The target is a bacterial IS200/IS605 family transposase: MRKPYTQLFVHLVWATWDRLPLLDHALRPRVYRCIQAEAFKVGCEVGAIGGIEDHVHVLARCSPAVSVSNLVKQIKGSSSRMVQRELRPGEFFKWQGSYGAFSIAETNIQAVRRYIRRQEEHHRTGRLNATLERTVIDD

The starting binder is a nanobody (VHH), numbered sequentially along its chain: QLQLVESGGGLVQAGGSMRLSCAASGSIIGYLMGWHRQAPGKQRELVAAIRNESTNYDDSVKGRFTISRDNTKNTVYLQMNSLKVEDTAVYYCARFRVGRGSPTYWGQGTQVTVSS

Predicted starting complex, target first:
Amino acid sequence: MRKPYTQLFVHLVWATWDRLPLLDHALRPRVYRCIQAEAFKVGCEVGAIGGIEDHVHVLARCSPAVSVSNLVKQIKGSSSRMVQRELRPGEFFKWQGSYGAFSIAETNIQAVRRYIRRQEEHHRTGRLNATLERTVIDD
Amino acid sequence: QLQLVESGGGLVQAGGSMRLSCAASGSIIGYLMGWHRQAPGKQRELVAAIRNESTNYDDSVKGRFTISRDNTKNTVYLQMNSLKVEDTAVYYCARFRVGRGSPTYWGQGTQVTVSS
């Protein structure tokens, strides 16, 4: 059977529990590598990943068979377990219970990738994309 | 310099209940506060944490222990129900550094012993 040609991109964003600044510079690379590896296992390729001390952004290209909710469950669950059990036992670490997800048109991929890779600069200067930072529904 | 004083520990039979208190000499408002325990020969482990209205528990105590606070008394509580022999440990209260997952202030601890 021939494989379909797809360009299915999603931007994911989620915060630490209570937005505590738990993702320090030493922890982030390990967390990001875990997320990238787990995404690959479920059929997604991470094109960019970044964030600051209290949240993470992921741009992923996904197989058409992958549900966004399952991808998020796997990458949040695995990374949380790794931090709690292997990297920092005895310390508090937890993700928020929700996440934001946004489909990305091909013409916007490069802009989104740049936004993700420059997270500290964006949050330092206040030049934020409100849509890409949203993790909850406002009522 | 912040001081944390635990009380309420002691001997209890398995299946019983016990409530620990942690009185802080300063404000706990806005801080992540936690209860840790250390059994003989083991590392100190986080059991429960609270910040404002949000709580989190280790899987081994979920559904049995409840952390709470009284901001007017600068006190954090740990209600422990359905106690098991494995819960035997010295229990420590902690206040975490703002913006960190590791504690900066510790109490002296209170012994909890669960007999079968």
């Amino acid at each position: 059977m021939r494989k379909p040609y797809t360009q299915l991109f999603v931007h994911l964003v989620w915060a630490t529990w209570d937005r505590l600044p738990l993702l320090d510079h030493a922890l982030r690379p390990r967390v990001y590598r875990c997320i990238q590896a787990e995404a690959f296992k479920v059929g997604c390729e991470v094109g960019a990943i970044g964030g600051i001390e209290d949240h993470v952004h992921v741009l992923a290209r996904c197989s058409p068979a992958v549900s966004v909710s399952n991808l998020v469950k796997q990458i949040k669950g695995s990374s949380s377990r790794m931090v709690q059990r292997e990297l920092r036992p005895g310390e508090f670490f937890k993700w928020q219970g929700s996440y934001g997800a946004f489909s990305i048109a091909e013409t916007n991929i490069q802009a989104v990738r740049r936004y993700i890779r420059r997270q500290e600069e964006h949050h330092r200067t206040g030049r934020l994309n409100a849509t890409l930072e949203r993790t909850v529904i406002d009522d | 310099q912040l001081q944390l004083v635990e009380s309420g520990g002691g001997l209890v039979q398995a299946g019983g209940s016990m409530r620990l208190s942690c009185a802080a000499s300063g404000s706990i408002i806005g801080y992540l506060m936690g209860w840790h325990r250390q059994a003989p020969g083991k590392q100190r482990e986080l059991v429960a944490a609270i910040r404002n209205e949000s709580t989190n528990y280790d899987d081994s105590v979920k559904g049995r222990f409840t952390i709470s606070r009284d901001n007017t008394k600068n006190t954090v509580y740990l209600q422990m129900n359905s106690l098991k022999v494995e819960d035997t440990a010295v229990y420590y209260c902690a206040r975490f550094r703002v913006g960190r997952g590791s504690p900066t202030y510790w109490g002296q601890g209170t012994q909890v012993t669960v007999s079968s």

Every structure here is predicted, and every binding outcome is computed from those structures rather than measured.

## Round 1: Gly101Ser

The first replacement is Gly101Ser, in the binder's CDR3, and computed binding goes down. Gly101 makes a backbone-to-backbone hydrogen bond with target Phe92, while the serine variant cannot be placed reliably on the target. Glycine can adopt backbone shapes that other residues find costly, so even a small side chain may disturb this loop. The starting design remains the template, the design on which the next replacement is made.

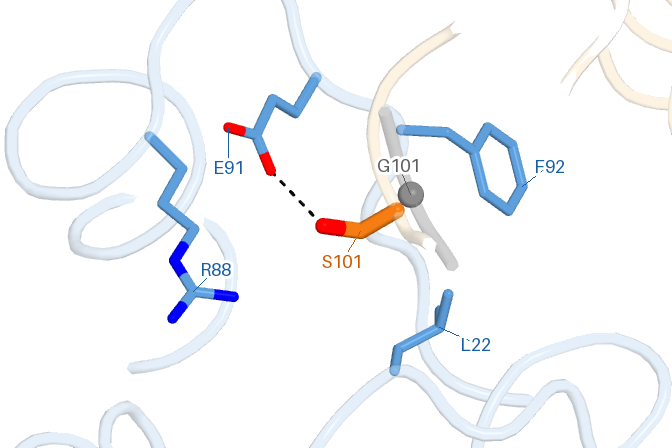
Gly101Ser, with the old residue in gray, the new side chain in orange, and target Leu22, Arg88, Glu91 and Phe92 in blue. These views use one predicted model apiece and draw its polar contacts as dashes; the text goes by what most predictions agree on, which may be fewer bonds.

## Round 2: Arg100Asp

Arg100Asp reverses a charge in CDR3 and comes out ahead in the prediction. The arginine only grazes target Leu22, and the aspartate has no consistent partner, but the whole binder shifts. Binder Arg97 gains a salt bridge with target Glu91, while also approaching the like-charged target Arg88, and binder Val98 settles against target Leu20. In exchange, Gly101 loses its hydrogen bond to target Phe92, and Ser102 leaves target Glu91.

The benefit seems to come from this rearrangement more than from any contact of the aspartate itself. Arg100Asp is carried forward in the template.

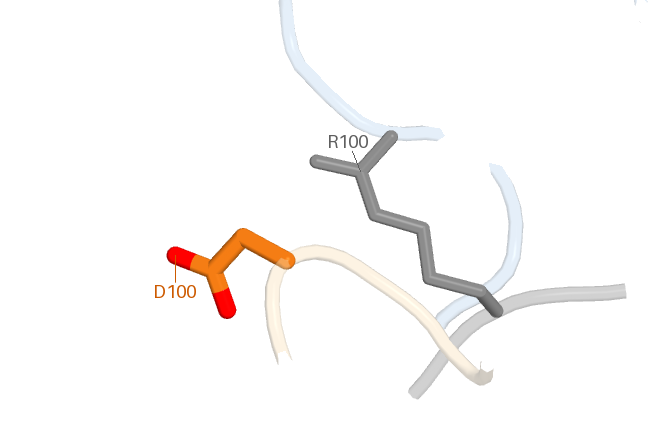
Arg100Asp, with the old binder laid onto the new pose and no target residue near enough to draw.

## Round 3: Val98Trp

Val98Trp, also in CDR3, brings a large predicted loss. In the template, the valine rests against Leu20 and Pro21, a nonpolar stretch of a target loop. With tryptophan, the prediction finds no convincing arrangement for the complex. Both side chains are hydrophobic, so size is the likely problem: a broad double ring may not fit where a compact valine does. Val98 stays.

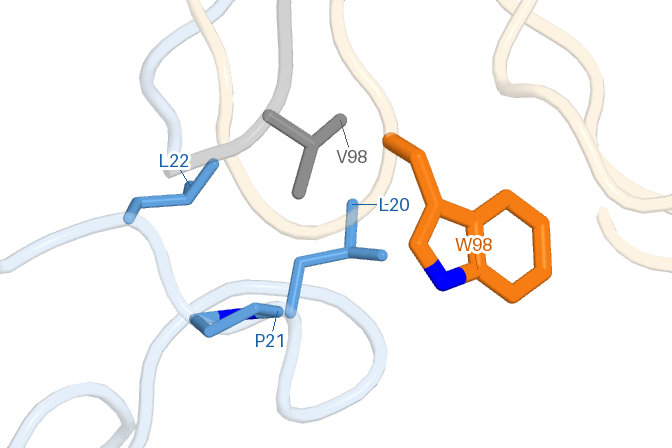
Val98Trp laid onto the template's pose, beside target Leu20, Pro21 and Leu22.

## Round 4: Leu32Asn

With Leu32Asn in CDR1, computed binding falls sharply. The leucine touches both Leu20 and Phe92 of the target, linking hydrophobic residues from two separate loops. Asparagine is similar in size but polar, and this variant has no dependable binding position. Its amide would probably give up water without finding hydrogen-bond partners between those side chains. The template keeps its leucine.

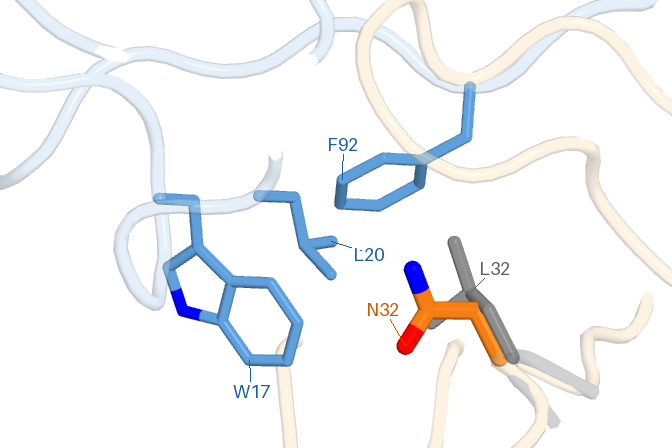
Leu32Asn laid onto the template's pose, with target Trp17, Leu20 and Phe92.

## Round 5: Thr55Trp

Thr55Trp puts a large aromatic residue in CDR2 and comes out behind in the prediction. Threonine only brushes target Trp17, and tryptophan does no more despite its extra surface. Over in CDR3, binder Gly99 loses a backbone hydrogen bond with target Pro21. The added bulk may unsettle the fit while offering nothing in return, although that one lost bond need not be the cause. Thr55 is retained.

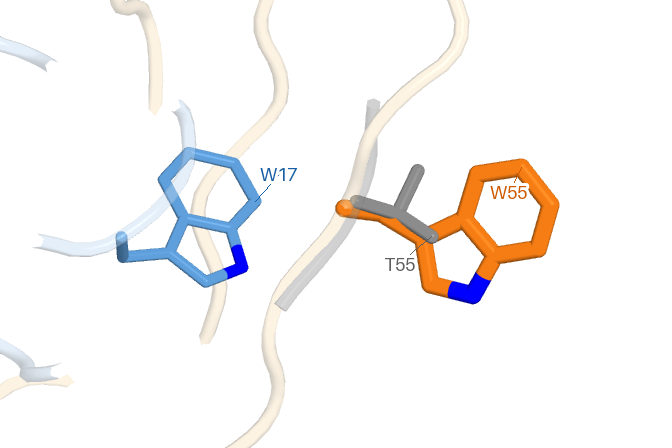
Thr55Trp next to target Trp17.

## Round 6: Ser54Asn

Next door in CDR2, Ser54Asn leaves computed binding about the same. Serine lies against target Trp17 and hydrogen-bonds to target Asp18. Asparagine does both and adds some packing with Asp18, while binder Val98 picks up target Leu22. Either small polar side chain appears able to do the job, and the extra contacts bring no clear advantage. The template stays as it is.

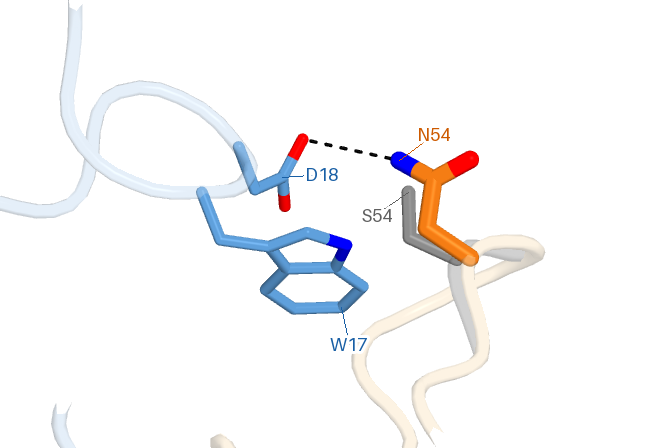
Ser54Asn with target Trp17 and Asp18.

## Round 7: Pro103Lys

Pro103Lys, toward the end of CDR3, gives a predicted gain. Neither proline nor lysine makes lasting contact with the target, so the contacts do not explain the result. Removing proline's backbone constraint might let the loop settle better, or the added charge might matter at a distance. Lys103 joins Asp100 in the template.

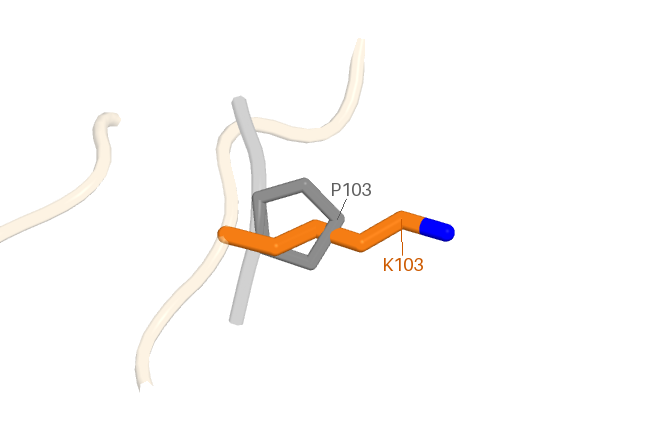
Pro103Lys, with no target residue close enough to be shown.

## Round 8: Arg97Tyr

Computed binding goes down with Arg97Tyr in CDR3. In the current template, the arginine forms salt bridges with target Asp24 and Glu91, though it also sits near target Arg88. Tyrosine finds no stable partner, and the binder's framework residue His36 loses its contact with target Gly90. The attraction to the acidic residues apparently outweighs any repulsion from Arg88, and a neutral ring cannot supply it. Arg97 remains.

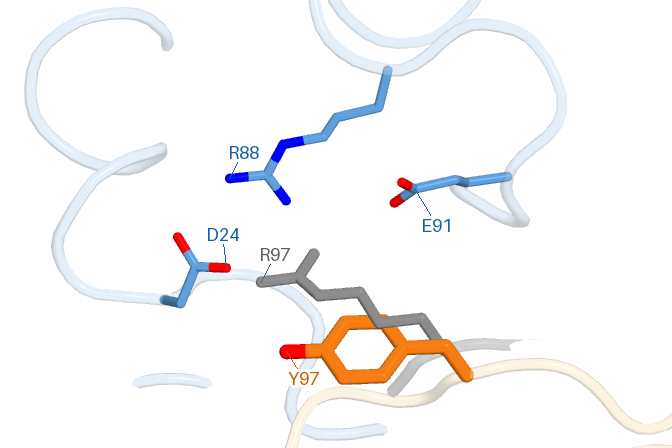
Arg97Tyr with target Asp24, Arg88 and Glu91.

## Round 9: Arg51His

In CDR2, Arg51His sends computed binding up. Arginine makes a salt bridge with target Asp18 and leans on target Leu20. Histidine keeps the Leu20 contact, reaches Asp18 through a hydrogen bond instead, and also meets target Trp17. Elsewhere, binder Val98 gains contact with target Leu22, and binder Asp100 gains a hydrogen bond to target His25.

A salt bridge can therefore be worth trading. The compact ring probably suits this spot because it offers both a polar atom for Asp18 and a flat surface for the hydrophobic neighbours. His51 is added to the template.

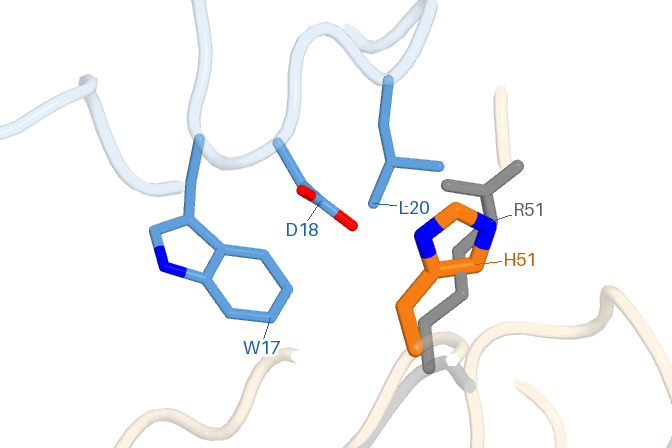
Arg51His among target Trp17, Asp18 and Leu20.

## Round 10: Asn56Leu

Asn56Leu, another CDR2 replacement, comes out roughly level in the prediction. Both side chains sit against target Trp17, Phe92 and Lys94. Since they are alike in size and unlike in polarity, filling the space may matter more here than the chemistry that fills it. That contrasts with binder position 32, where the same two residues are far from interchangeable. The template keeps Asn56.

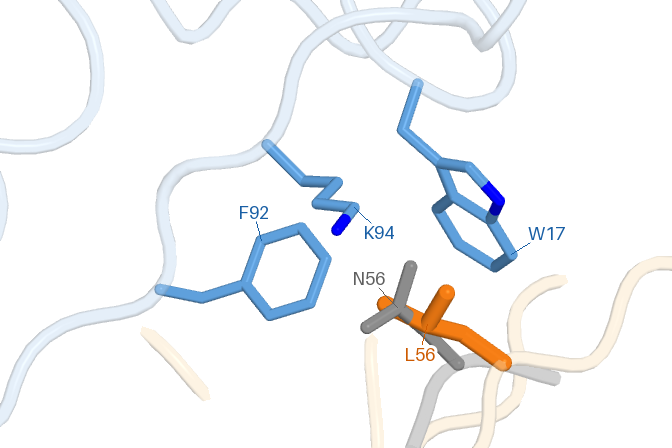
Asn56Leu with target Trp17, Phe92 and Lys94.

## Round 11: Leu32Ile

Leu32Ile swaps the CDR1 leucine for its isomer, and the result is a predicted loss. Isoleucine still reaches target Leu20 and Phe92, but binder Asn56 no longer touches Phe92. Isoleucine branches closer to the backbone, which may alter how the surrounding binder residues gather around that aromatic ring. The replacement is dropped.

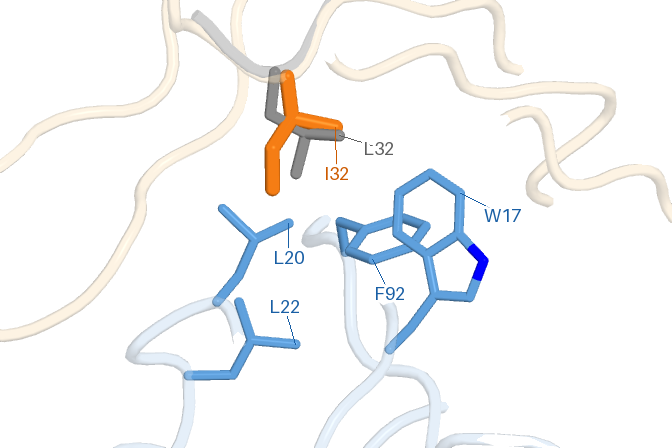
Leu32Ile beside target Trp17, Leu20, Leu22 and Phe92.

## Round 12: Leu32Phe

An aromatic residue at the same position, Leu32Phe, comes out far behind in the prediction. Where leucine nestles against target Leu20 and Phe92, phenylalanine leaves the binder without a trustworthy placement. The ring is suitably nonpolar, but it is probably too large or too rigid for the space. Leu32 is kept.

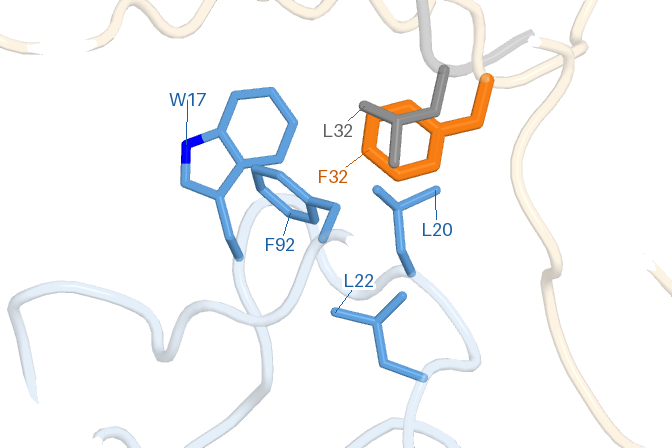
Leu32Phe with target Trp17, Leu20, Leu22 and Phe92.

## Round 13: Leu32Val

Shortening the side chain with Leu32Val lowers computed binding. Valine preserves the contacts with target Leu20 and Phe92, yet binder Asn56 again loses Phe92, and binder Asp100 loses its hydrogen bond to target His25.

Together, the variants at position 32 suggest a need for both hydrophobicity and a particular shape. Isoleucine and valine keep the local contacts at a predicted cost, while the polar and aromatic options fare much worse. The template is unchanged.

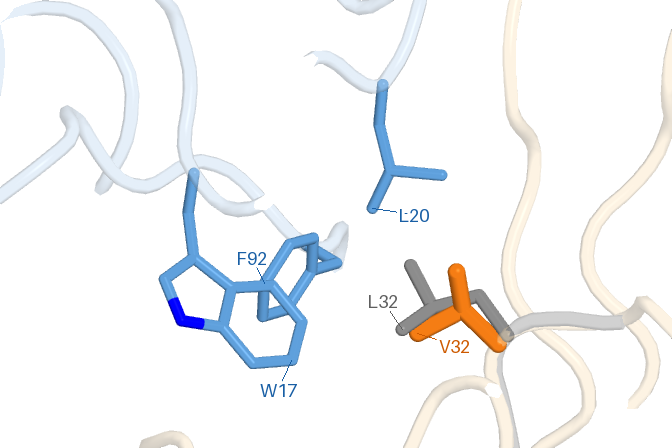
Leu32Val near target Trp17, Leu20 and Phe92.

## Round 14: Arg97Tyr with His51

Arg97Tyr returns, now on the template carrying His51, and this time the predicted loss is large. Tyrosine makes a hydrogen bond to target Asp24, but gives up arginine's salt bridges with Asp24 and Glu91, along with its packing against Glu91. Its CDR3 neighbours are affected too: Val98 leaves target Leu20, and Asp100 moves away from target Asp24. Arg97 plausibly anchors this part of the loop in a way that a neutral hydrogen bond cannot, and it stays in the template.

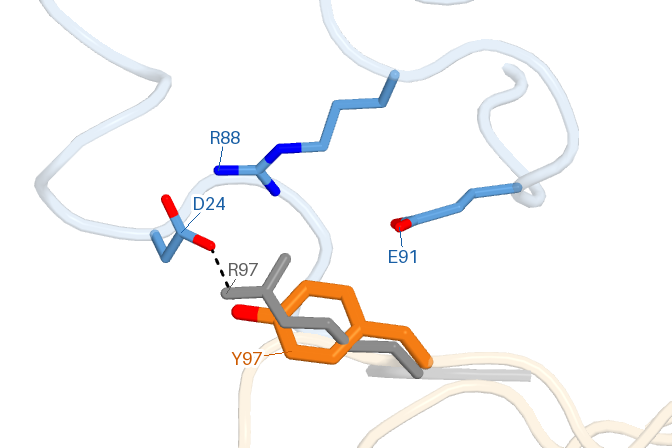
Arg97Tyr in the His51 template, with target Asp24, Arg88 and Glu91.

## Round 15: Asp100Ser

Asp100Ser removes a negative charge from CDR3 with no clear change in computed binding. The aspartate hydrogen-bonds to target His25 but also presses against the like-charged target Asp24. Serine only skims Asp24, and binder Gly99 loses its backbone hydrogen bond with target Pro21.

Relief from repulsion may offset the lost contacts. The tie also suggests that the predicted gain in round 2 owes more to removing arginine than to adding aspartate. Asp100 stays.

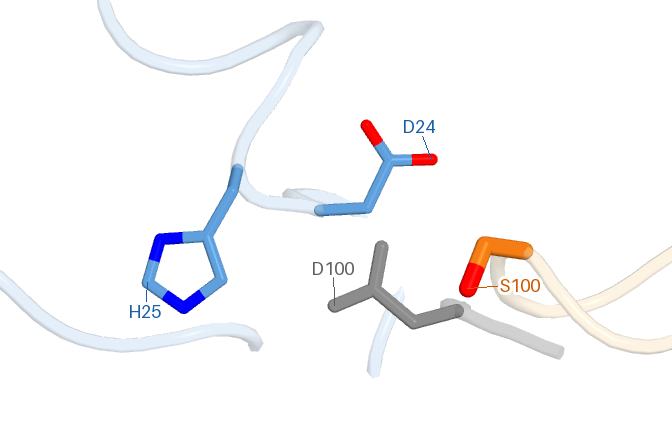
Asp100Ser with target Asp24 and His25.

## The final design

The best design overall carries Arg51His, Arg100Asp and Pro103Lys. It comes out far ahead of the start in the prediction, with moderate confidence in its modelled interface.

Its sequence is: QLQLVESGGGLVQAGGSMRLSCAASGSIIGYLMGWHRQAPGKQRELVAAIHNESTNYDDSVKGRFTISRDNTKNTVYLQMNSLKVEDTAVYYCARFRVGDGSKTYWGQGTQVTVSS

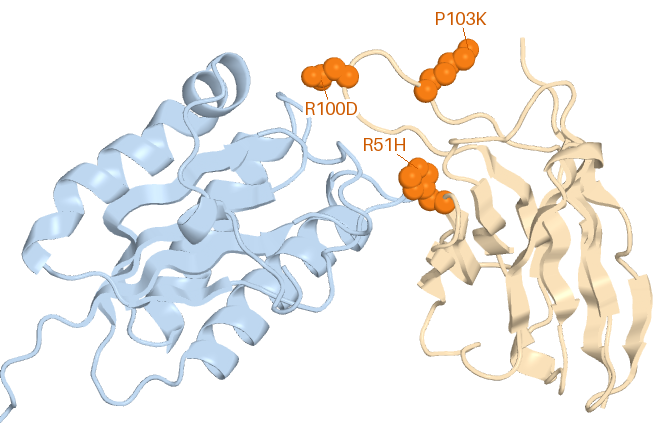
The whole final complex, with the target in pale blue, the binder in pale orange, and the side chains that differ from the start as orange spheres.

## What this target wants

The predictions favor a closely fitted hydrophobic surface against the target's loops. Target Phe92 is surrounded by binder Leu32, Leu46, Ala49, Asn56 and Phe96, while binder Val98 covers target Leu20, Pro21 and Leu22. The binder's framework adds His36 and Trp106 against target Gly90. Among the residues tried, leucine is preferred at position 32 and compact valine at 98, whereas 56 accepts asparagine or leucine.

Around that surface, the predictions favor specific polar partners. Histidine at binder position 51 and serine or asparagine at 54 each combine a hydrogen bond to target Asp18 with contact to Trp17. Arginine at 97 pairs with target Asp24 and Glu91. Binder position 100 does about equally well with aspartate or serine, and lysine is preferred to proline at 103 for reasons the contacts do not reveal.

The changes predicted to cost most are aromatic bulk at binder positions 32 or 98, a polar amide at 32, and trading the charge at 97 for tyrosine. Isoleucine or valine at 32, tryptophan at 55 and arginine at 100 are also disfavored, as is serine at 101, at least in the starting design.